An arginine on a helix of the target, a RelE/StbE family addiction module toxin from Thermodesulfobacteriota, stood at the heart of this binding site. It offered a nanobody both a positive tip and a long nonpolar stem, with leucines and further arginines nearby.

Target sequence: MIWRVEFDDRARKELRRLDRQAQANILRYLRDRICTPEDPRRFGDPLRKNMSGFWKYRTGPYRIICDIQECVVTVRIVRIGHRKNIYTT

Starting nanobody: QWQLVESGGGLVQAGGSLRLSCTASGFTFSISKMGWYRQTAGNEREWVALILDSGTAYYADSVKGRFTISRDNAKNTVYLQMNSLKPEDTAVYYCTATVIDYDSYDIYDYWGQGTPVTVSS

Structure prediction before any mutation:
Amino acid sequence: MIWRVEFDDRARKELRRLDRQAQANILRYLRDRICTPEDPRRFGDPLRKNMSGFWKYRTGPYRIICDIQECVVTVRIVRIGHRKNIYTT
Amino acid sequence: QWQLVESGGGLVQAGGSLRLSCTASGFTFSISKMGWYRQTAGNEREWVALILDSGTAYYADSVKGRFTISRDNAKNTVYLQMNSLKPEDTAVYYCTATVIDYDSYDIYDYWGQGTPVTVSS
Repeated sequence: MIWRVEFDDRARKELRRLDRQAQANILRYLRDRICTPEDPRRFGDPLRKNMSGFWKYRTGPYRIICDIQECVVTVRIVRIGHRKNIYTT
Repeated sequence: QWQLVESGGGLVQAGGSLRLSCTASGFTFSISKMGWYRQTAGNEREWVALILDSGTAYYADSVKGRFTISRDNAKNTVYLQMNSLKPEDTAVYYCTATVIDYDSYDIYDYWGQGTPVTVSS
């Protein structure tokens, strides 16, 4: 089974605001590292507190927050942003 | 437009070997993620192998050690070397290319037409 990636509307908007090189780097990261048969958690860190249950990926200065949906073999991208701007309360 | 054309399928006895080829035409093969799926009658398509543009390869457990995926970027071609074939390897084999749509931010596969492989006992 190969993991699929899907984007929430918020994450699409956040990605669209980045420059084209950042968009390309993030999309290639997701395609090449996450859309594989291997466990998508292997590159990520689990989040805690109010984001418990979510995972974070790092690629360059960018962070990608996702919900890993095992039963449908899908990584749903919920947030994308620069490391300085991605943290929420 | 992407076009993927498979070749090399056919009839082979169990224990035998086949080499499948898939030639791509369209935009950038050299940075594409390529793969193979197969489908037996009455079943969903099953992933077989995947090769990144870096050359890193992944295999389904059912084919590990018997199948080898490779690519030749100068020829826009991906190969599947199938050794020690079993009757359960009988299927239509499909080539895929995984692409990014930068307008819609989607990651999806293009598919070839398929090449049938029959492994007789």

None of these binders was made or assayed, so every structure and outcome is a computed prediction. Numbering runs sequentially along each chain and follows no antibody scheme.

That arginine, Arg31, initially met the binder's CDR1 loop and Thr98, Ile100 and Ile107 of its CDR3 loop. CDR3 also reached target Arg12 and Leu15, while CDR2 and the framework lay near target Pro37. Each mutant was compared with the reference, the best design so far, beginning with the starting nanobody.

Tyr58Lys/Ile100Thr/Ile107Asp greatly decreased predicted affinity. No reliable pose emerged, so only the old contacts offered clues. Tyr58 had covered target Thr36, Pro37 and Glu38, and the two isoleucines had lain against Val5, Leu27, Leu30 and Arg31, a largely nonpolar surface that probably suited aspartate poorly.

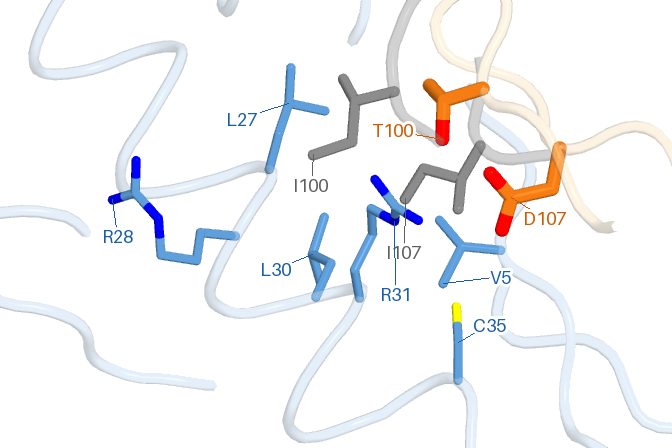
Binder Ile107Asp and Ile100Thr are shown near target Val5, Leu27, Leu30 and Arg31, with old side chains gray, new ones orange and target residues blue. Only one of the repeated predictions is pictured each time, with dashes for its possible hydrogen bonds; some don't hold up in repeat predictions, and the text doesn't count them.

For Leu50Ile/Tyr105Gly, the computed effect on binding was negative. Ile50 in CDR2 settled against target Ile2, and Gly105 kept a backbone hydrogen bond to Arg12. The tyrosine's packing against target Leu15, Arg16 and Gln23 vanished, however, along with its hydrogen bond to Gln23, which may have outweighed the gains.

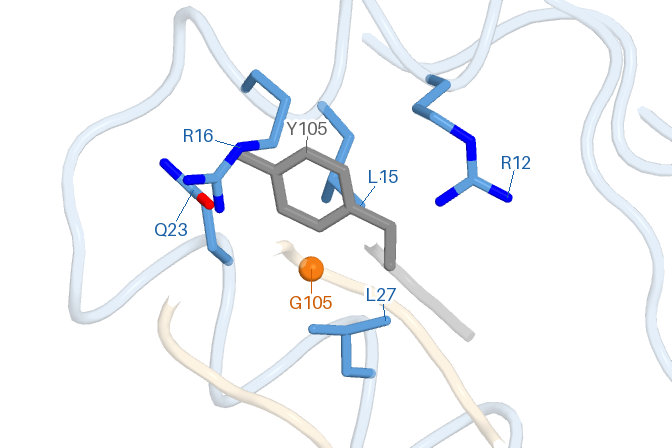
Binder Tyr105Gly is shown with target Arg12, Leu15, Arg16 and Gln23.

The Ser104Ile/Tyr105Asp mutant looked like a far worse binder in the model. Its placement was uncertain. Both original residues had bonded to target Arg12 through their backbones, and a short, charged aspartate seemed a poor replacement for a ring lying on Leu15, even with arginines nearby.

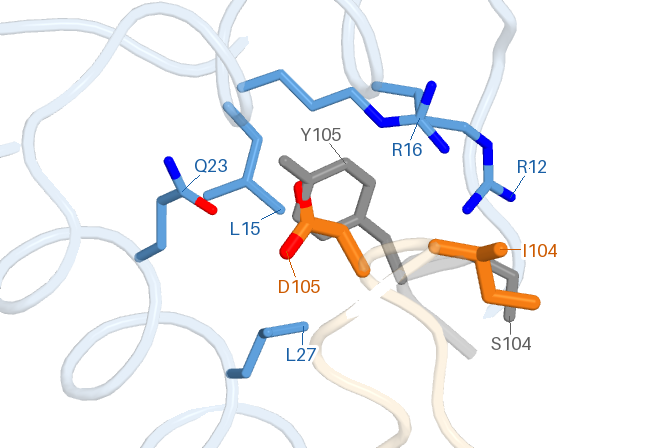
Binder Tyr105Asp and Ser104Ile appear beside target Arg12, Leu15 and Arg16.

Given Leu52Ile/Ile107Thr, the model expected greatly diminished binding. It found no convincing complex. Leu52 had touched target Asp32, while Ile107 had nestled among Val5, Leu30 and Arg31. Threonine is branched like isoleucine but smaller and more polar, a plausible handicap there.

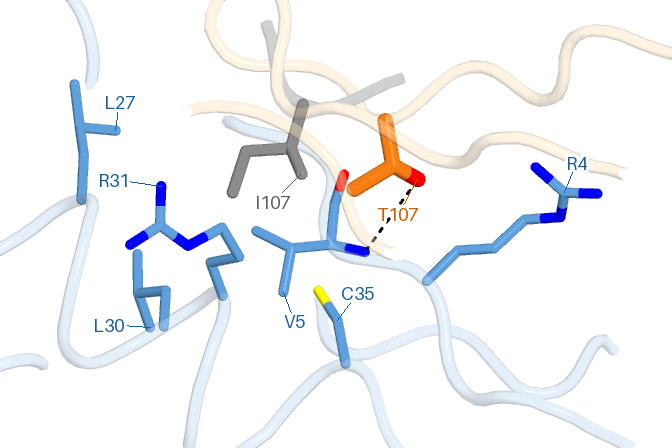
Binder Ile107Thr is shown among target Val5, Leu30 and Arg31.

With Leu50Val/Tyr58Lys/Ile100Trp, predicted affinity fell far below the reference. The new contacts could not be assigned. Leu50 had only grazed the target, so likelier causes were the loss of the Tyr58 ring from target Pro37, or crowding of tryptophan against Leu27, Arg28 and Arg31.

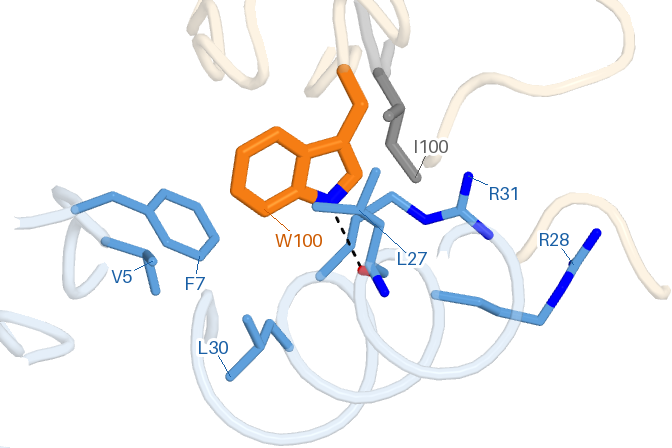
Binder Ile100Trp appears with target Leu27, Arg28 and Arg31.

The computed outcome of Ser104Thr/Ile107Thr was strongly negative for binding. No dependable pose remained. Ser104 had bonded to target Arg12 through its backbone, which threonine could in principle also do, so suspicion fell again on the smaller side chain facing Val5 and Leu30.

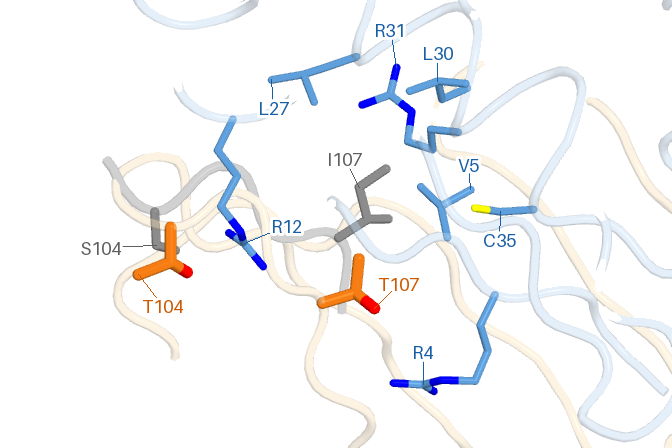
Binder Ile107Thr and Ser104Thr are shown with target Val5, Arg12, Leu30 and Arg31.

As modelled, Tyr105Trp/Ile107Trp looked like a worse binder than the reference. Both rings kept the old packing partners, with Trp105 adding target Leu27 and Trp107 adding Cys35. Yet the hydrogen bond to Gln23 disappeared, and target Arg12 lost its bonds to binder residues 104 and 105 and its salt bridge with Asp106. The extra bulk may have displaced the loop.

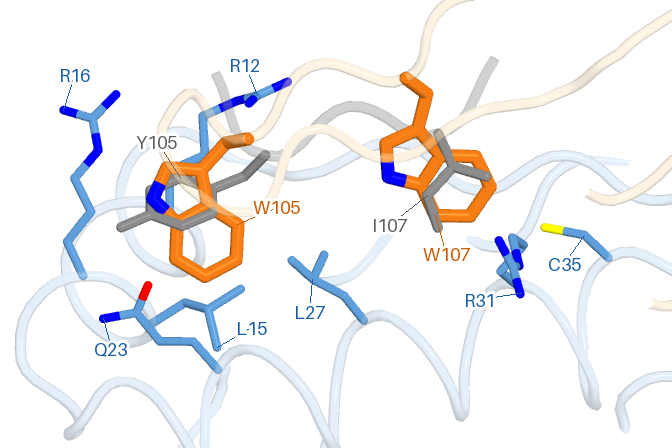
Binder Tyr105Trp and Ile107Trp appear near target Arg12, Leu15, Leu27 and Cys35.

For Ile100His/Ser104Asp/Tyr105Phe, the model expected much weaker binding. It could not place the binder reliably. Histidine brought polarity to a position that had rested on target Leu27, and phenylalanine lacked the hydroxyl for bonding to Gln23, but neither effect could be separated from the new charge at 104.

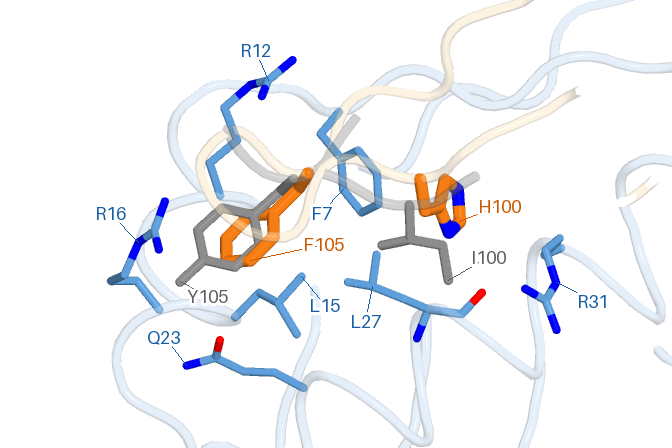
Binder Tyr105Phe and Ile100His are shown with target Leu15, Gln23, Leu27 and Arg31.

Thr98Glu/Ile100Glu decreased predicted affinity. Both original residues had leaned on target Arg31, so glutamates might have formed salt bridges, but no trustworthy pose supported this. Two acids so close together may have repelled each other or been costly to bury.

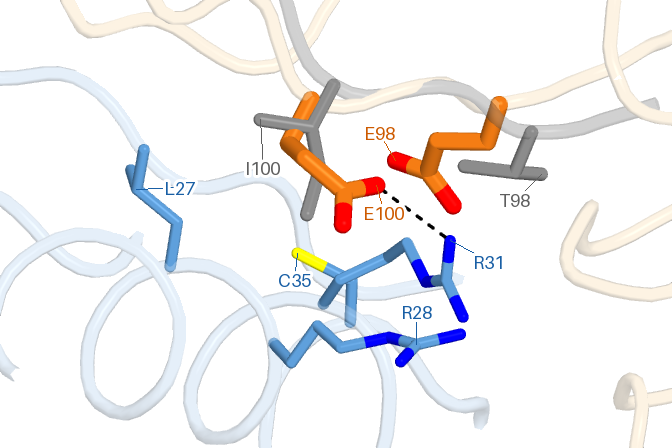
Binder Ile100Glu and Thr98Glu appear beside target Arg28, Arg31 and Cys35.

Ser32Arg/Tyr105Asn was computed to be strongly unfavorable for binding. The complex was left unresolved. Ser32 in CDR1 had scarcely reached target Arg31, where an arginine risked repulsion, and a small polar asparagine was unlikely to reproduce tyrosine's packing against Leu15 and Arg16.

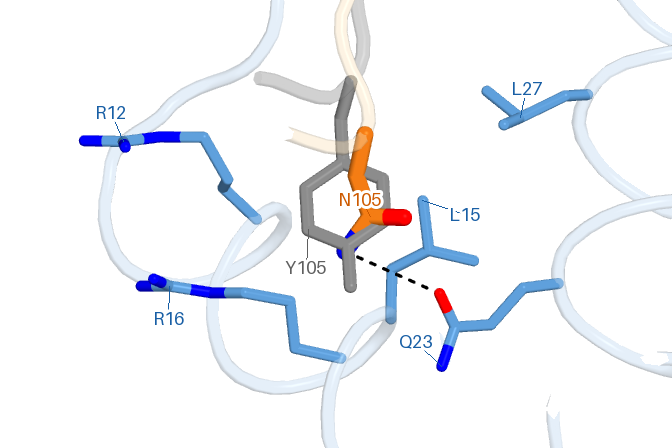
Binder Tyr105Asn is shown with target Leu15, Arg16 and Gln23.

The Ser104Asp/Ile107Val mutant looked like a much poorer binder in the prediction. It too lacked a credible pose. Valine is only one carbon shorter than isoleucine, so either the fit against target Val5, Leu30 and Arg31 was exacting, or aspartate disturbed the loop beside Arg12, or both.

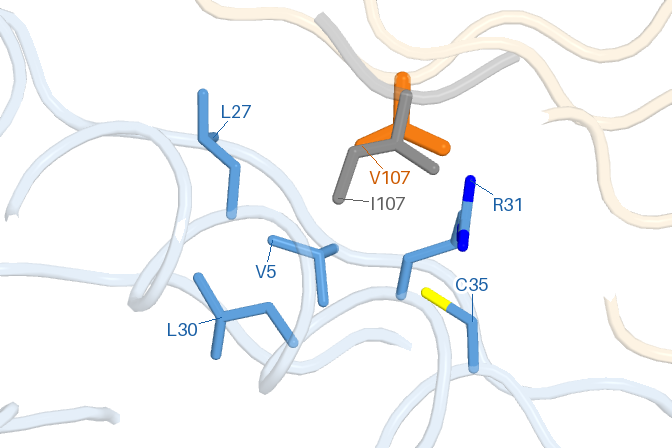
Binder Ile107Val appears among target Val5, Leu30 and Arg31.

Given Ile100Glu/Asp103Glu, the model expected improved binding. Glu100 still lay against target Leu27 and Arg28 and now formed salt bridges with Arg28 and Arg31. Glu103 made no lasting contact, while binder Tyr102 gained packing against Arg20 and Gln23, and Tyr105 lost its hydrogen bond to Gln23. Glutamate could evidently fit at 100, suggesting that its earlier setback involved the accompanying Glu98. This mutant became the reference.

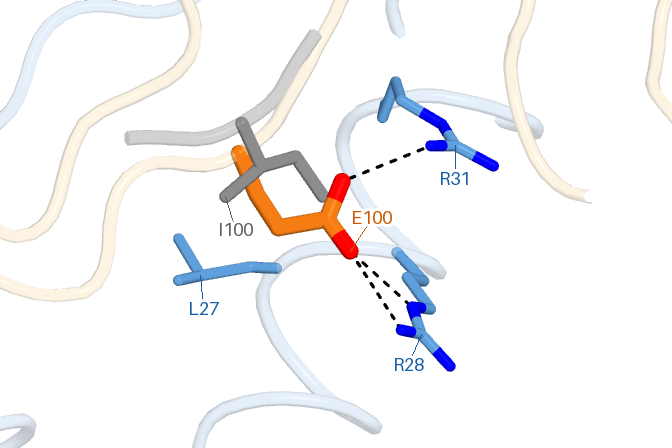
Binder Ile100Glu is shown with target Leu27, Arg28 and Arg31.

Glu100Ile/Ser104Gly/Tyr105Leu increased predicted affinity over that new reference. The restored Ile100 traded the salt bridges for packing across target Leu27, Arg28 and Arg31. Gly104 and Leu105 kept the backbone bonds to Arg12, and leucine still covered Leu15, Arg16 and Gln23, so an aromatic ring appeared unnecessary. Binder Tyr102 gave up several packing contacts but gained a hydrogen bond to Arg28, and the Glu103 backbone bonded to Arg16. Glycine's flexibility may have helped the loop settle. All three substitutions were carried forward.

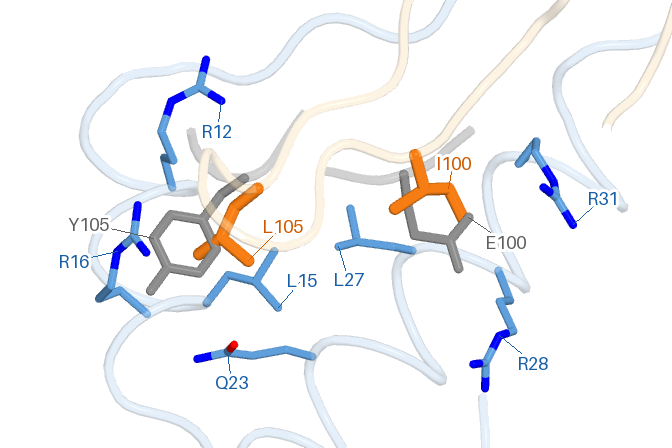
Binder Tyr105Leu and Glu100Ile appear with target Leu15, Arg16, Leu27 and Arg31.

For Leu105Glu/Asp109Gln, the computed effect on binding was strongly negative. No secure pose was found. Asp109 had no persistent partner in this reference, so the likelier problem was a charge replacing the leucine that lay against target Leu15, Arg16 and Gln23.

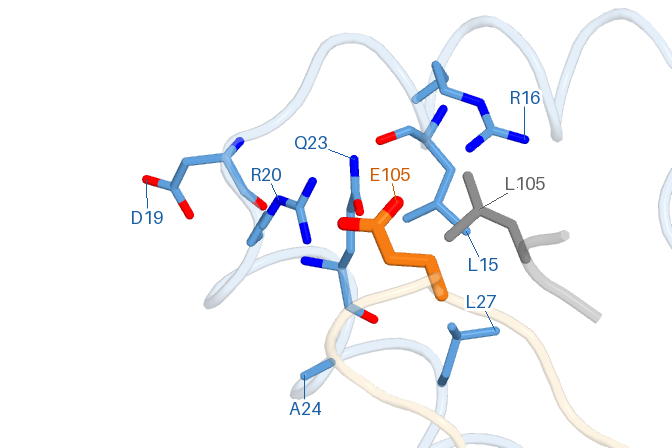
Binder Leu105Glu, laid onto the earlier design's pose, is shown near target Leu15, Arg16 and Gln23.

Lys33Ala/Tyr58Arg looked like a worse binder in the model. Alanine removed hydrogen bonds from CDR1 to the backbone of target Arg31 and Cys35. Arg58 exchanged tyrosine's packing on Pro37 and Glu38 for a salt bridge to Glu38, but also approached the like charge of target Arg42. Binder Leu50 lost contact with Ile2, and a new salt bridge from binder Asp53 to Arg31 apparently did not compensate.

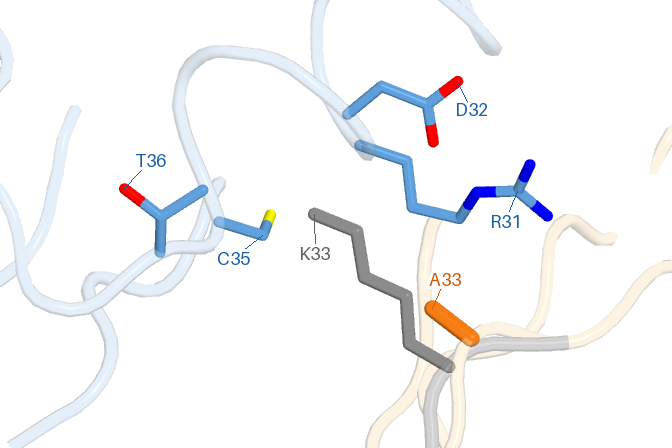
Binder Lys33Ala appears beside target Arg31, Asp32 and Cys35.

With Lys33Ala/Asp53Ala, the model expected stronger binding. Neither alanine held a steady contact, and the lysine's hydrogen bonds were lost again. Asp53 had sat close to target Asp32, however, so removing it plausibly relieved repulsion. Binder Leu50 gained contact with Thr36, Tyr58 a hydrogen bond to Glu38, and Asp106 a salt bridge with Arg12. Because the preceding mutant shared Lys33Ala, the difference between them lay at positions 53 and 58. Both alanines entered the reference.

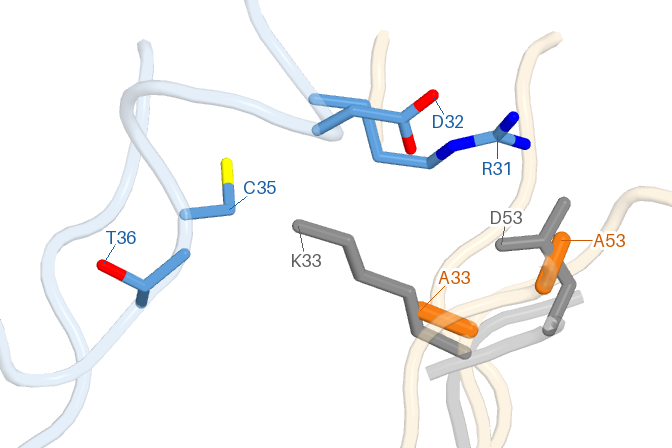
Binder Lys33Ala and Asp53Ala are shown with target Arg31, Asp32, Cys35 and Thr36.

Ile31Asp/Asp109Ser raised predicted affinity. Binder Asp31 kept the backbone hydrogen bond to target Arg31 and added a salt bridge to it, whereas Ser109 gave up one that Asp109 had by then formed with Arg4. Framework Tyr37 came to rest on target Met1 and Ile2 and bonded to the Ile2 backbone. These gains seemed to outweigh the further losses of Tyr58's bond to Glu38 and Thr98's contact with Arg31, and both substitutions were kept.

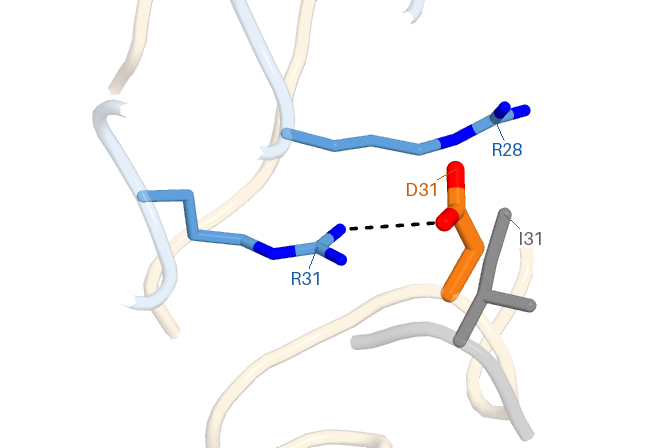
Binder Ile31Asp appears beside target Arg28 and Arg31.

The computed outcome of Leu105Phe/Ile107Ser was strongly negative for binding. Phe105 added contact with target Leu27 but lost the backbone bond to Arg12. Ser107 retained none of isoleucine's packing against Val5, Leu27, Leu30 and Arg31, and binder Tyr37 let go of Met1 and Ile2. Uncovering the nonpolar patch probably accounted for much of the drop.

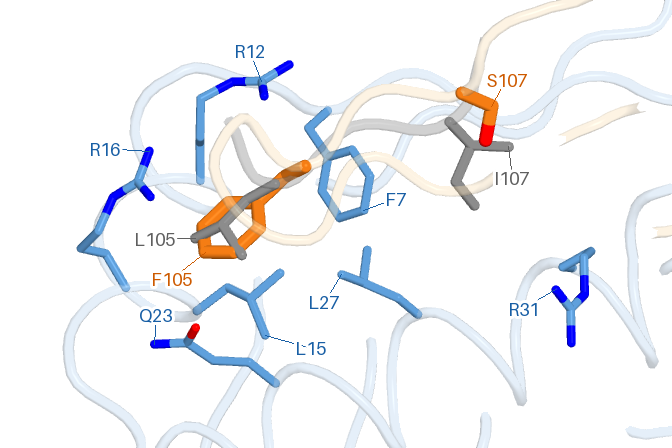
Binder Leu105Phe and Ile107Ser are shown with target Arg12, Leu15, Leu27 and Arg31.

The best design overall was therefore the one completed by Ile31Asp/Asp109Ser, and it was predicted to bind far better than the start. In total it carried Ile31Asp/Lys33Ala/Asp53Ala/Asp103Glu/Ser104Gly/Tyr105Leu/Asp109Ser.

Final nanobody: QWQLVESGGGLVQAGGSLRLSCTASGFTFSDSAMGWYRQTAGNEREWVALILASGTAYYADSVKGRFTISRDNAKNTVYLQMNSLKPEDTAVYYCTATVIDYEGLDIYSYWGQGTPVTVSS

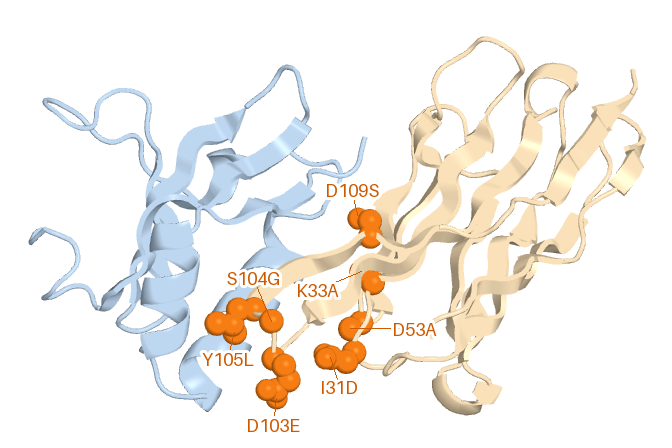
The final complex shows the target in pale blue and the binder in pale orange, with side chains that differ from the start as orange spheres.

The predictions favored a nonpolar core in CDR3: isoleucine at 107 against target Val5, Leu27, Leu30 and Arg31, leucine at 105 against Leu15, Arg16 and Gln23, and isoleucine at 100, where glutamate could also serve by reaching Arg28 and Arg31. Around that core they favored acids paired with target arginines, namely Asp31 with Arg31, Glu103 with Arg20 and Asp106 with Arg12. The aromatic and nonpolar side chains of binder Tyr37, Trp47, Leu50 and Tyr58 covered the target's N-terminus and the loop around Pro37.

The predictions disfavored every mutant that replaced Ile107, put glycine, asparagine or an acid at 105, or put a positive charge at 58. They also argued against paired bulky rings at 105 and 107, and against an acid facing target Asp32. Since substitutions always came in groups, these preferences remained inferences, but together they pointed to closely fitting nonpolar side chains at the center of the site and negative charge where it could meet an arginine's tip.